Designing a minibinder against a barstar domain protein

A surface that mixes exposed hydrocarbon with charge poses a chemical problem: a binder must cover the greasy side chains while giving the charged ones partners to replace the water it displaces. This mostly helical site, on a barstar (barnase inhibitor) domain-containing protein from Winkia, is such a surface. All structures and binding changes here come from computer prediction, not laboratory measurement.

Target sequence: MDIISRQFFPHLEGRVVENIWPYLTGEYQKIVNFDASVGEFWDAMGSALEGASVAGYRVPEELLKAVEEECDDLSYAPDSIDRWIATRFLDKIRAFDDVPASVS

Starting binder: MIKLVKISKSEDPDFPDYKFDLEFEGLEVSFYFLDNGKGELEYQFLSLGGLLREPSKYLKNHPELKKELDELAEEVAKEVAKQ

Modelled complex:
Amino acid sequence: MDIISRQFFPHLEGRVVENIWPYLTGEYQKIVNFDASVGEFWDAMGSALEGASVAGYRVPEELLKAVEEECDDLSYAPDSIDRWIATRFLDKIRAFDDVPASVS
Amino acid sequence: MIKLVKISKSEDPDFPDYKFDLEFEGLEVSFYFLDNGKGELEYQFLSLGGLLREPSKYLKNHPELKKELDELAEEVAKEVAKQ
Repeated sequence: MDIISRQFFPHLEGRVVENIWPYLTGEYQKIVNFDASVGEFWDAMGSALEGASVAGYRVPEELLKAVEEECDDLSYAPDSIDRWIATRFLDKIRAFDDVPASVS
Repeated sequence: MIKLVKISKSEDPDFPDYKFDLEFEGLEVSFYFLDNGKGELEYQFLSLGGLLREPSKYLKNHPELKKELDELAEEVAKEVAKQ
């Protein structure tokens, strides 16, 4: 299944979703595409991060930091739903072993 | 077109009263409704995977889904009123 290639993701959400996409199950790929099809790109990214946590995929640290920085730039409160959507799995993802660079 | 999988009443007091488990275009999705005390069920959330979402954009962009859900919620509200 392909990412909705004609959907215009914001820069961060697009980078995160594209990075995670090969490691998502078909079910999570459908969820991400459904969110994106209605313009809910923050939720699409959140679903991709959820899928990465289920798959045991260590998302690159620069992307995880970028997610946290975007929450700060958008002034999301520590207990807001939007920060929770983006950050609830980050600790779990950081605990996975790094994926070798030659994984394809 | 939706396929209704299950309608259940929530046992969690922190969650809305009713959960409609559906299949829509091959995707499992759940919609949560609150009984407003006036004989109507009001949309609260939808869930996909482990994430709850505000439903308005999903319903706006899928009017046939909204139509079928509105009809189902009305029918359920009538059955609840008989109890």

Each trial mutates the running best, initially this 83-residue design.

Trial 1 makes G26A and Y58E, which are predicted to diminish binding greatly. Binder Tyr58, in the first helix, lies against target Phe34, Asp35, Val38 and Glu40 and hydrogen bonds to Asp35, while loop residue Gly26 grazes target Lys30. The variant has no reliable placement, but glutamate would replace the ring with a negative charge among acids.

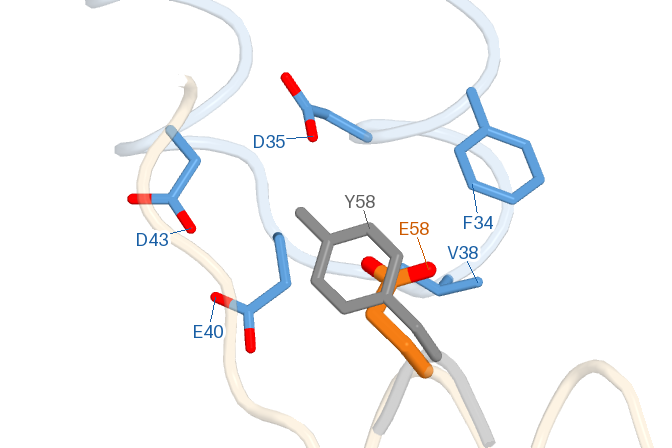
Y58E overlaid on the earlier pose near target Phe34, Asp35, Val38 and Glu40, with the old side chain gray, the new one orange and target residues blue, as in all close-ups. These views use one predicted model apiece and draw its polar contacts as dashes; the discussion ignores those that don't recur across predictions.

Trial 2, G50D with H62M, gives a far poorer predicted binder, with no settled pose. Both positions are in binder loops: the Gly50 backbone hydrogen bonds to target Glu50 and Arg88, and His62 touches target Phe34. Aspartate may strain the loop or repel Glu50.

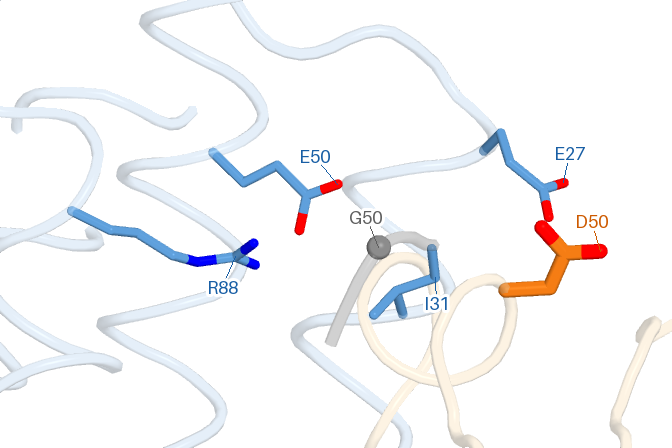
G50D overlaid on the earlier pose near target Glu50 and Arg88.

In trial 3, F24L and L51A have a strongly negative predicted effect. On the binder's strands, Phe24 rests on target Phe34, and Leu51 on target Asp43, Trp84 and Ile85. Shrinking both plausibly removes too much nonpolar cover, though the new contacts are uncertain.

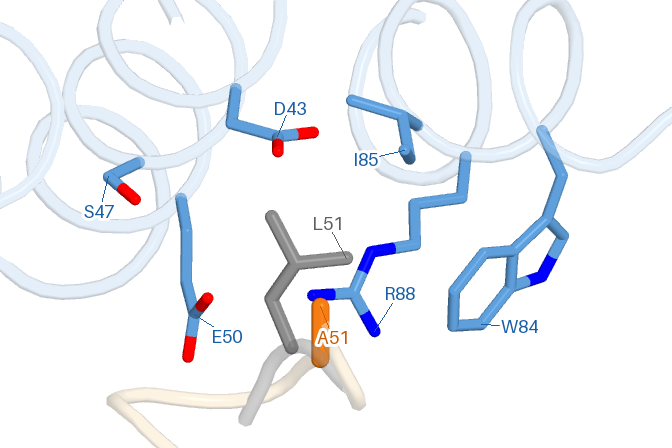
L51A beside target Asp43, Trp84 and Ile85.

With R53V and K57R, trial 4 is much less likely to bind, by the model. Binder Arg53, on a strand, forms a salt bridge with target Asp35 and a hydrogen bond to Ser47, while helical Lys57 pairs with target Glu40. No dependable pose emerges. Arginine preserves the charge at 57, so the uncharged valine at 53 is the likelier cause.

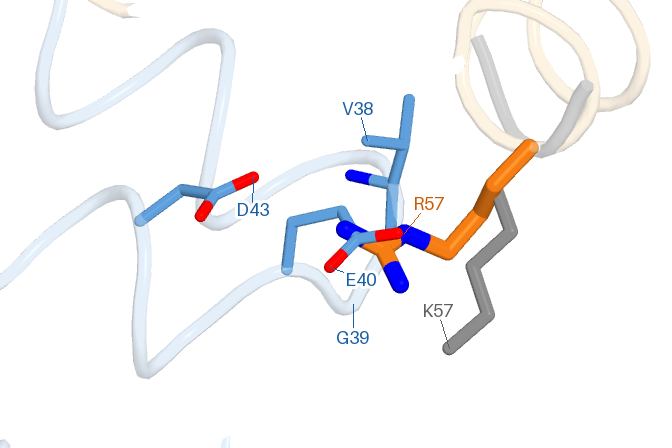
K57R overlaid on the earlier pose near target Glu40 and Asp43.

Trial 5 introduces F15W and L48A, which are predicted to boost binding greatly. Binder loop position 15 has no lasting target contact before or after. On the fourth strand, Leu48 touches target Ile31 and Phe34, whereas alanine reaches only Ile31. Binder Gly50 also loses its bond to target Arg88. These contacts do not explain the gain, and neither mutation can be credited alone. Both carry forward into the running best.

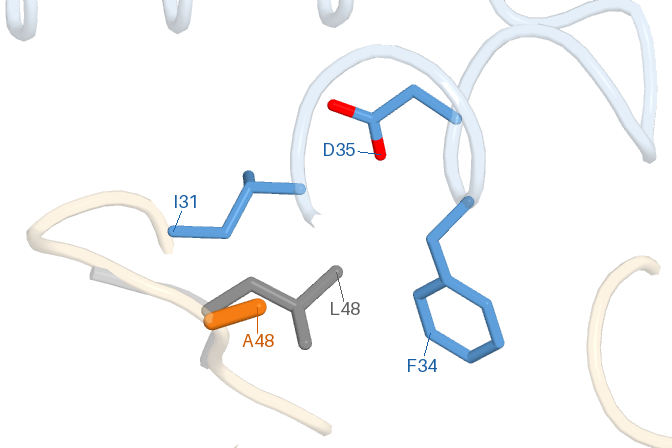
L48A beside target Ile31, Phe34 and Asp35.

Trial 6 combines L27D and K57V and is expected to be a much weaker binder, without a trustworthy pose. Binder Leu27, on the third strand, covers target Lys30, Ile31 and Phe34. Aspartate would press a charge against that hydrocarbon, and valine cannot keep Lys57's salt bridge to target Glu40.

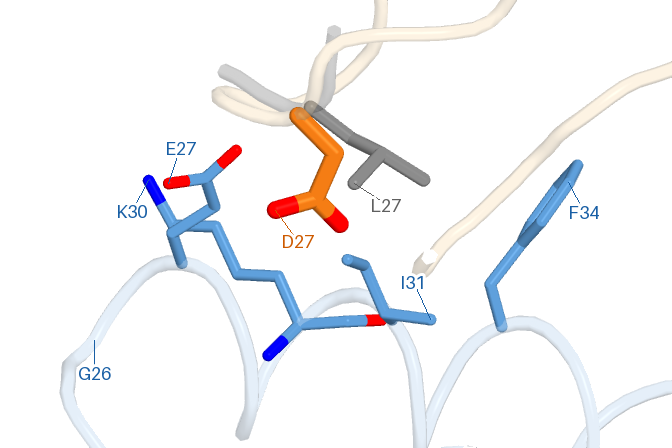
L27D overlaid on the earlier pose near target Lys30, Ile31 and Phe34.

For K57A and N61I in trial 7, the predicted effect is sharply negative. In the binder's first helix, Lys57 pairs with target Glu40 and Asn61 leans on target Val38. The new arrangement is unresolved, but alanine forfeits the charge pair, and branched isoleucine may fit poorly despite its nonpolar neighbor.

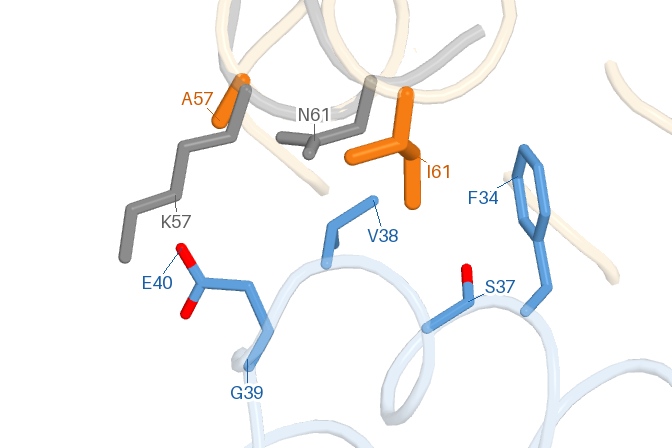
K57A and N61I overlaid on the earlier pose near target Val38 and Glu40.

Trial 8, G50P with Y58F, is a far poorer predicted binder and finds no clear placement. Proline lacks the backbone NH with which binder Gly50 can bond to target Glu50. Phenylalanine keeps Tyr58's ring but drops the hydroxyl that engages target Asp35. Either loss could matter.

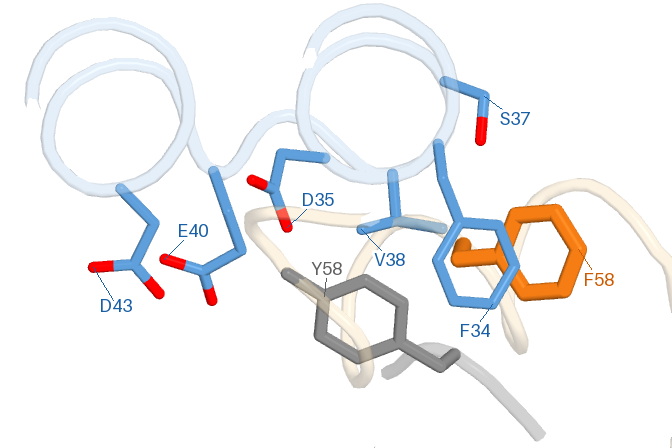
Y58F overlaid on the earlier pose near target Phe34, Asp35 and Val38.

Trial 9 makes L51N and H62R, which are predicted to diminish binding. Binder Asn51 trades leucine's packing on target Asp43 and Ile85 for a hydrogen bond to target Arg88. Binder Arg62 keeps histidine's contact with target Phe34 and its hydrogen bond to Ser37. This suggests that a polar bond at 51 does not repay the lost nonpolar cover.

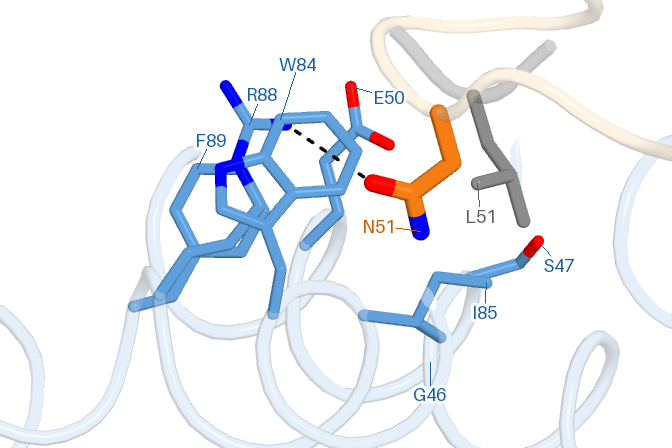
L51N beside target Trp84, Ile85 and Arg88.

V29A and Y58F leave trial 10 much less likely to bind, by the model, and its pose is uncertain. Binder Val29, on the third strand, only brushes target Phe34. Losing Tyr58's hydrogen bond to target Asp35 is a plausible cause, although alanine could also loosen the binder's own packing.

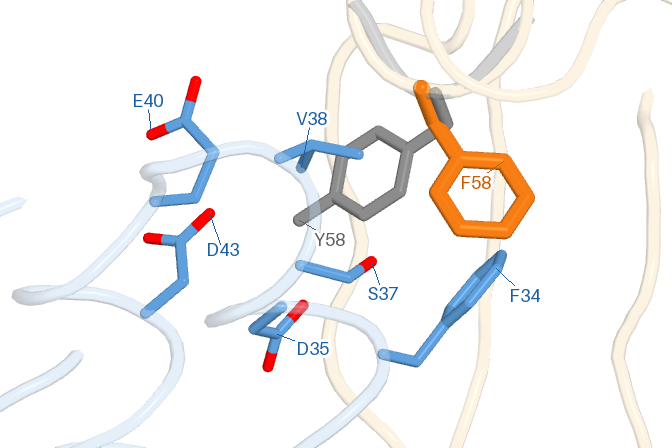
Y58F overlaid on the earlier pose near target Phe34, Asp35 and Glu40.

Trial 11 pairs E28Q with G49L and is expected to be a far weaker binder. Binder Glu28, on a strand, sits near target Glu27, so glutamine should ease repulsion. Loop residue Gly49 just reaches target Ile31 and Glu50, and leucine may crowd them or distort the turn. With no reliable pose, this remains an inference.

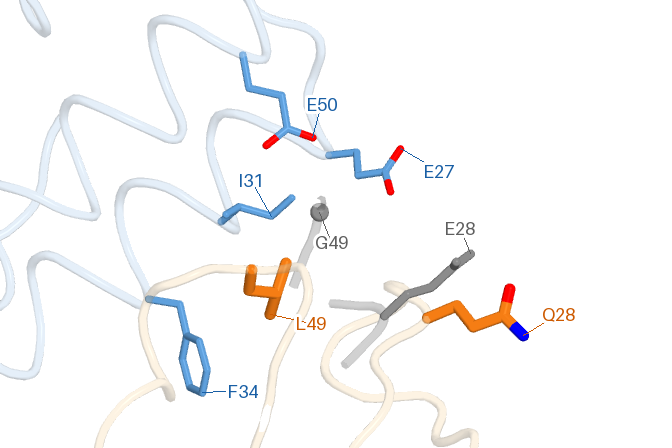
G49L and E28Q overlaid on the earlier pose near target Glu27, Ile31 and Glu50.

In trial 12, E25D and L27W are predicted to diminish binding severely, leaving no convincing complex. Binder loop residue Glu25 has no persistent target contact. Tryptophan is nonpolar like binder Leu27, but its rigid rings may not fit against target Lys30, Ile31 and Phe34.

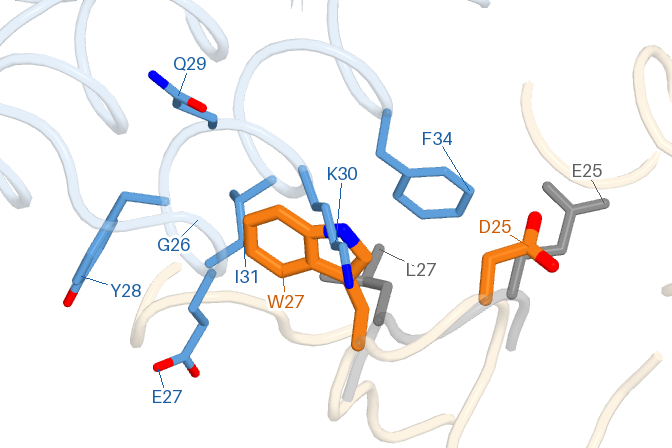
L27W and E25D overlaid on the earlier pose near target Lys30, Ile31 and Phe34.

Trial 13, A48I with L51M, yields a poorer predicted binder. Binder Ile48 adds target Phe34 to alanine's contact with Ile31, and Met51 adds target Gly46 and Trp84 to leucine's contacts. Meanwhile, binder Leu27 leaves target Ile31, and the backbone bond from binder Gly50 switches from target Glu50 to Arg88. Wider contact need not mean a better fit.

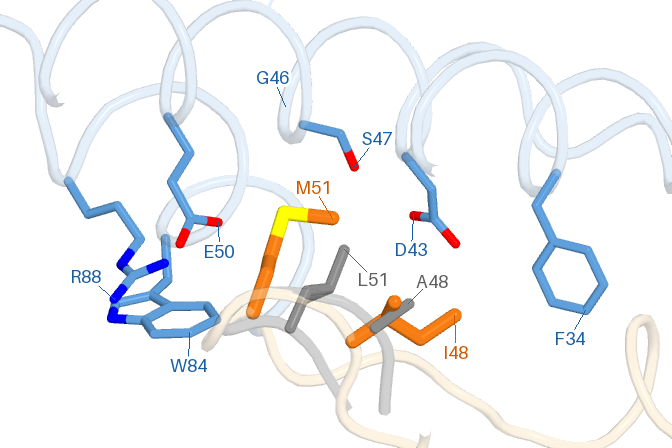
L51M and A48I beside target Phe34, Asp43, Gly46 and Trp84.

Trial 14 makes L27T and Y58F, with a strongly negative predicted effect and no well-defined pose. Threonine offers less hydrocarbon than binder Leu27 to target Lys30, Ile31 and Phe34, and Phe58 cannot hydrogen bond to target Asp35. The recurring losses with Y58F point to the hydroxyl, though another mutation always accompanies it.

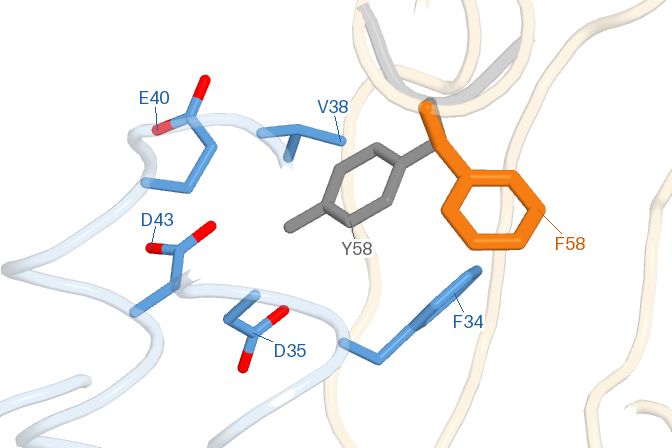
Y58F overlaid on the earlier pose near target Asp35, Glu40 and Asp43.

With A48I and L72I, trial 15 is expected to be a stronger binder. Binder Ile48 again spans target Ile31 and Phe34, while position 72, in the second helix, stays clear of the target. Binder Phe45 now meets target Ile81, and Gly50 regains target Arg88 while keeping Glu50. Comparison with trial 13 suggests that Met51 was a liability there, or that Ile72 helps indirectly here. Both mutations join the running best.

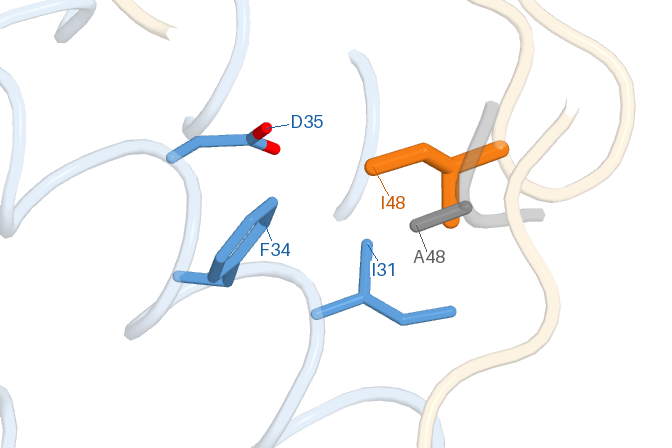
A48I beside target Ile31, Phe34 and Asp35.

Trial 16, carrying L27M and G49Y, is less likely to bind, by the model. Binder Met27 adds target Ile31 to leucine's contacts. Where glycine grazed target Glu50, Tyr49 lies on target Glu27, Tyr28 and Ile31 and hydrogen bonds to Glu27. However, binder Gly50 loses its backbone bonds and Phe45 leaves target Ile81, suggesting that the added bulk displaces the loop.

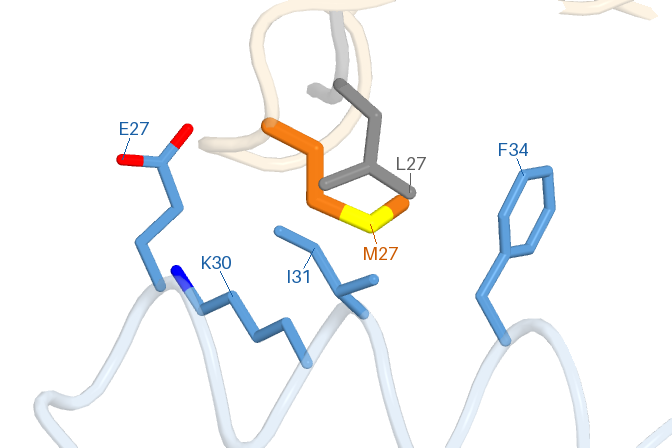
L27M beside target Lys30, Ile31 and Phe34.

Trial 17 introduces G49P and K57W, giving a much poorer predicted binder that cannot be placed reliably. Proline would stiffen the binder's loop next to target Glu50, and tryptophan would put an uncharged ring where Lys57 meets target Glu40.

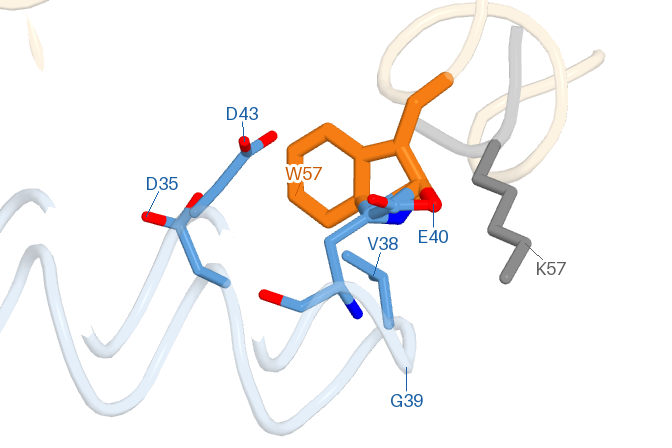
K57W beside target Val38, Glu40 and Asp43.

The best design overall comes from trial 15 and differs from the start by F15W, L48I and L72I. It is a far better predicted binder than the start, with a confidently modelled interface.

Final binder: MIKLVKISKSEDPDWPDYKFDLEFEGLEVSFYFLDNGKGELEYQFLSIGGLLREPSKYLKNHPELKKELDEIAEEVAKEVAKQ

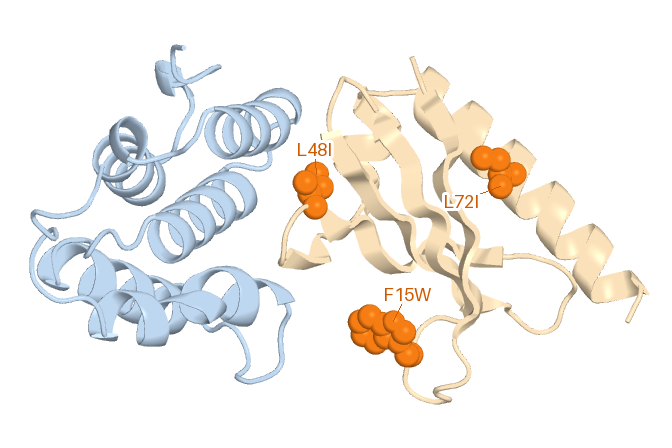
The final complex, with the target pale blue, the binder pale orange and side chains that differ from the start as orange spheres.

Because mutations come in pairs, preferences at single positions remain inferences. The predictions favor nonpolar cover for target Phe34 and Ile31, supplied by binder Phe24, Leu27 and Ile48, though alanine is also tolerated at 48. They favor binder Leu51 against target Trp84, Ile85 and Phe89, with Phe45 and Leu52 extending that patch.

For the target's acids, they favor positive charges and hydrogen bond donors: binder Arg53 at Asp35, Lys57 near Glu40, and Tyr58, whose hydroxyl reaches Asp35 and Asp43 while its ring covers Phe34 and Val38. Binder glycines at 49 and 50 appear to let the backbone meet target Glu50 and Arg88. Binder Trp15 and Ile72 are worth keeping, although their roles are unexplained.

The predictions argue against bulk or proline in the glycine loop, polar or oversized replacements for Leu27, exchanging Leu51, and stripping the binder of the groups that pair with the target's acids.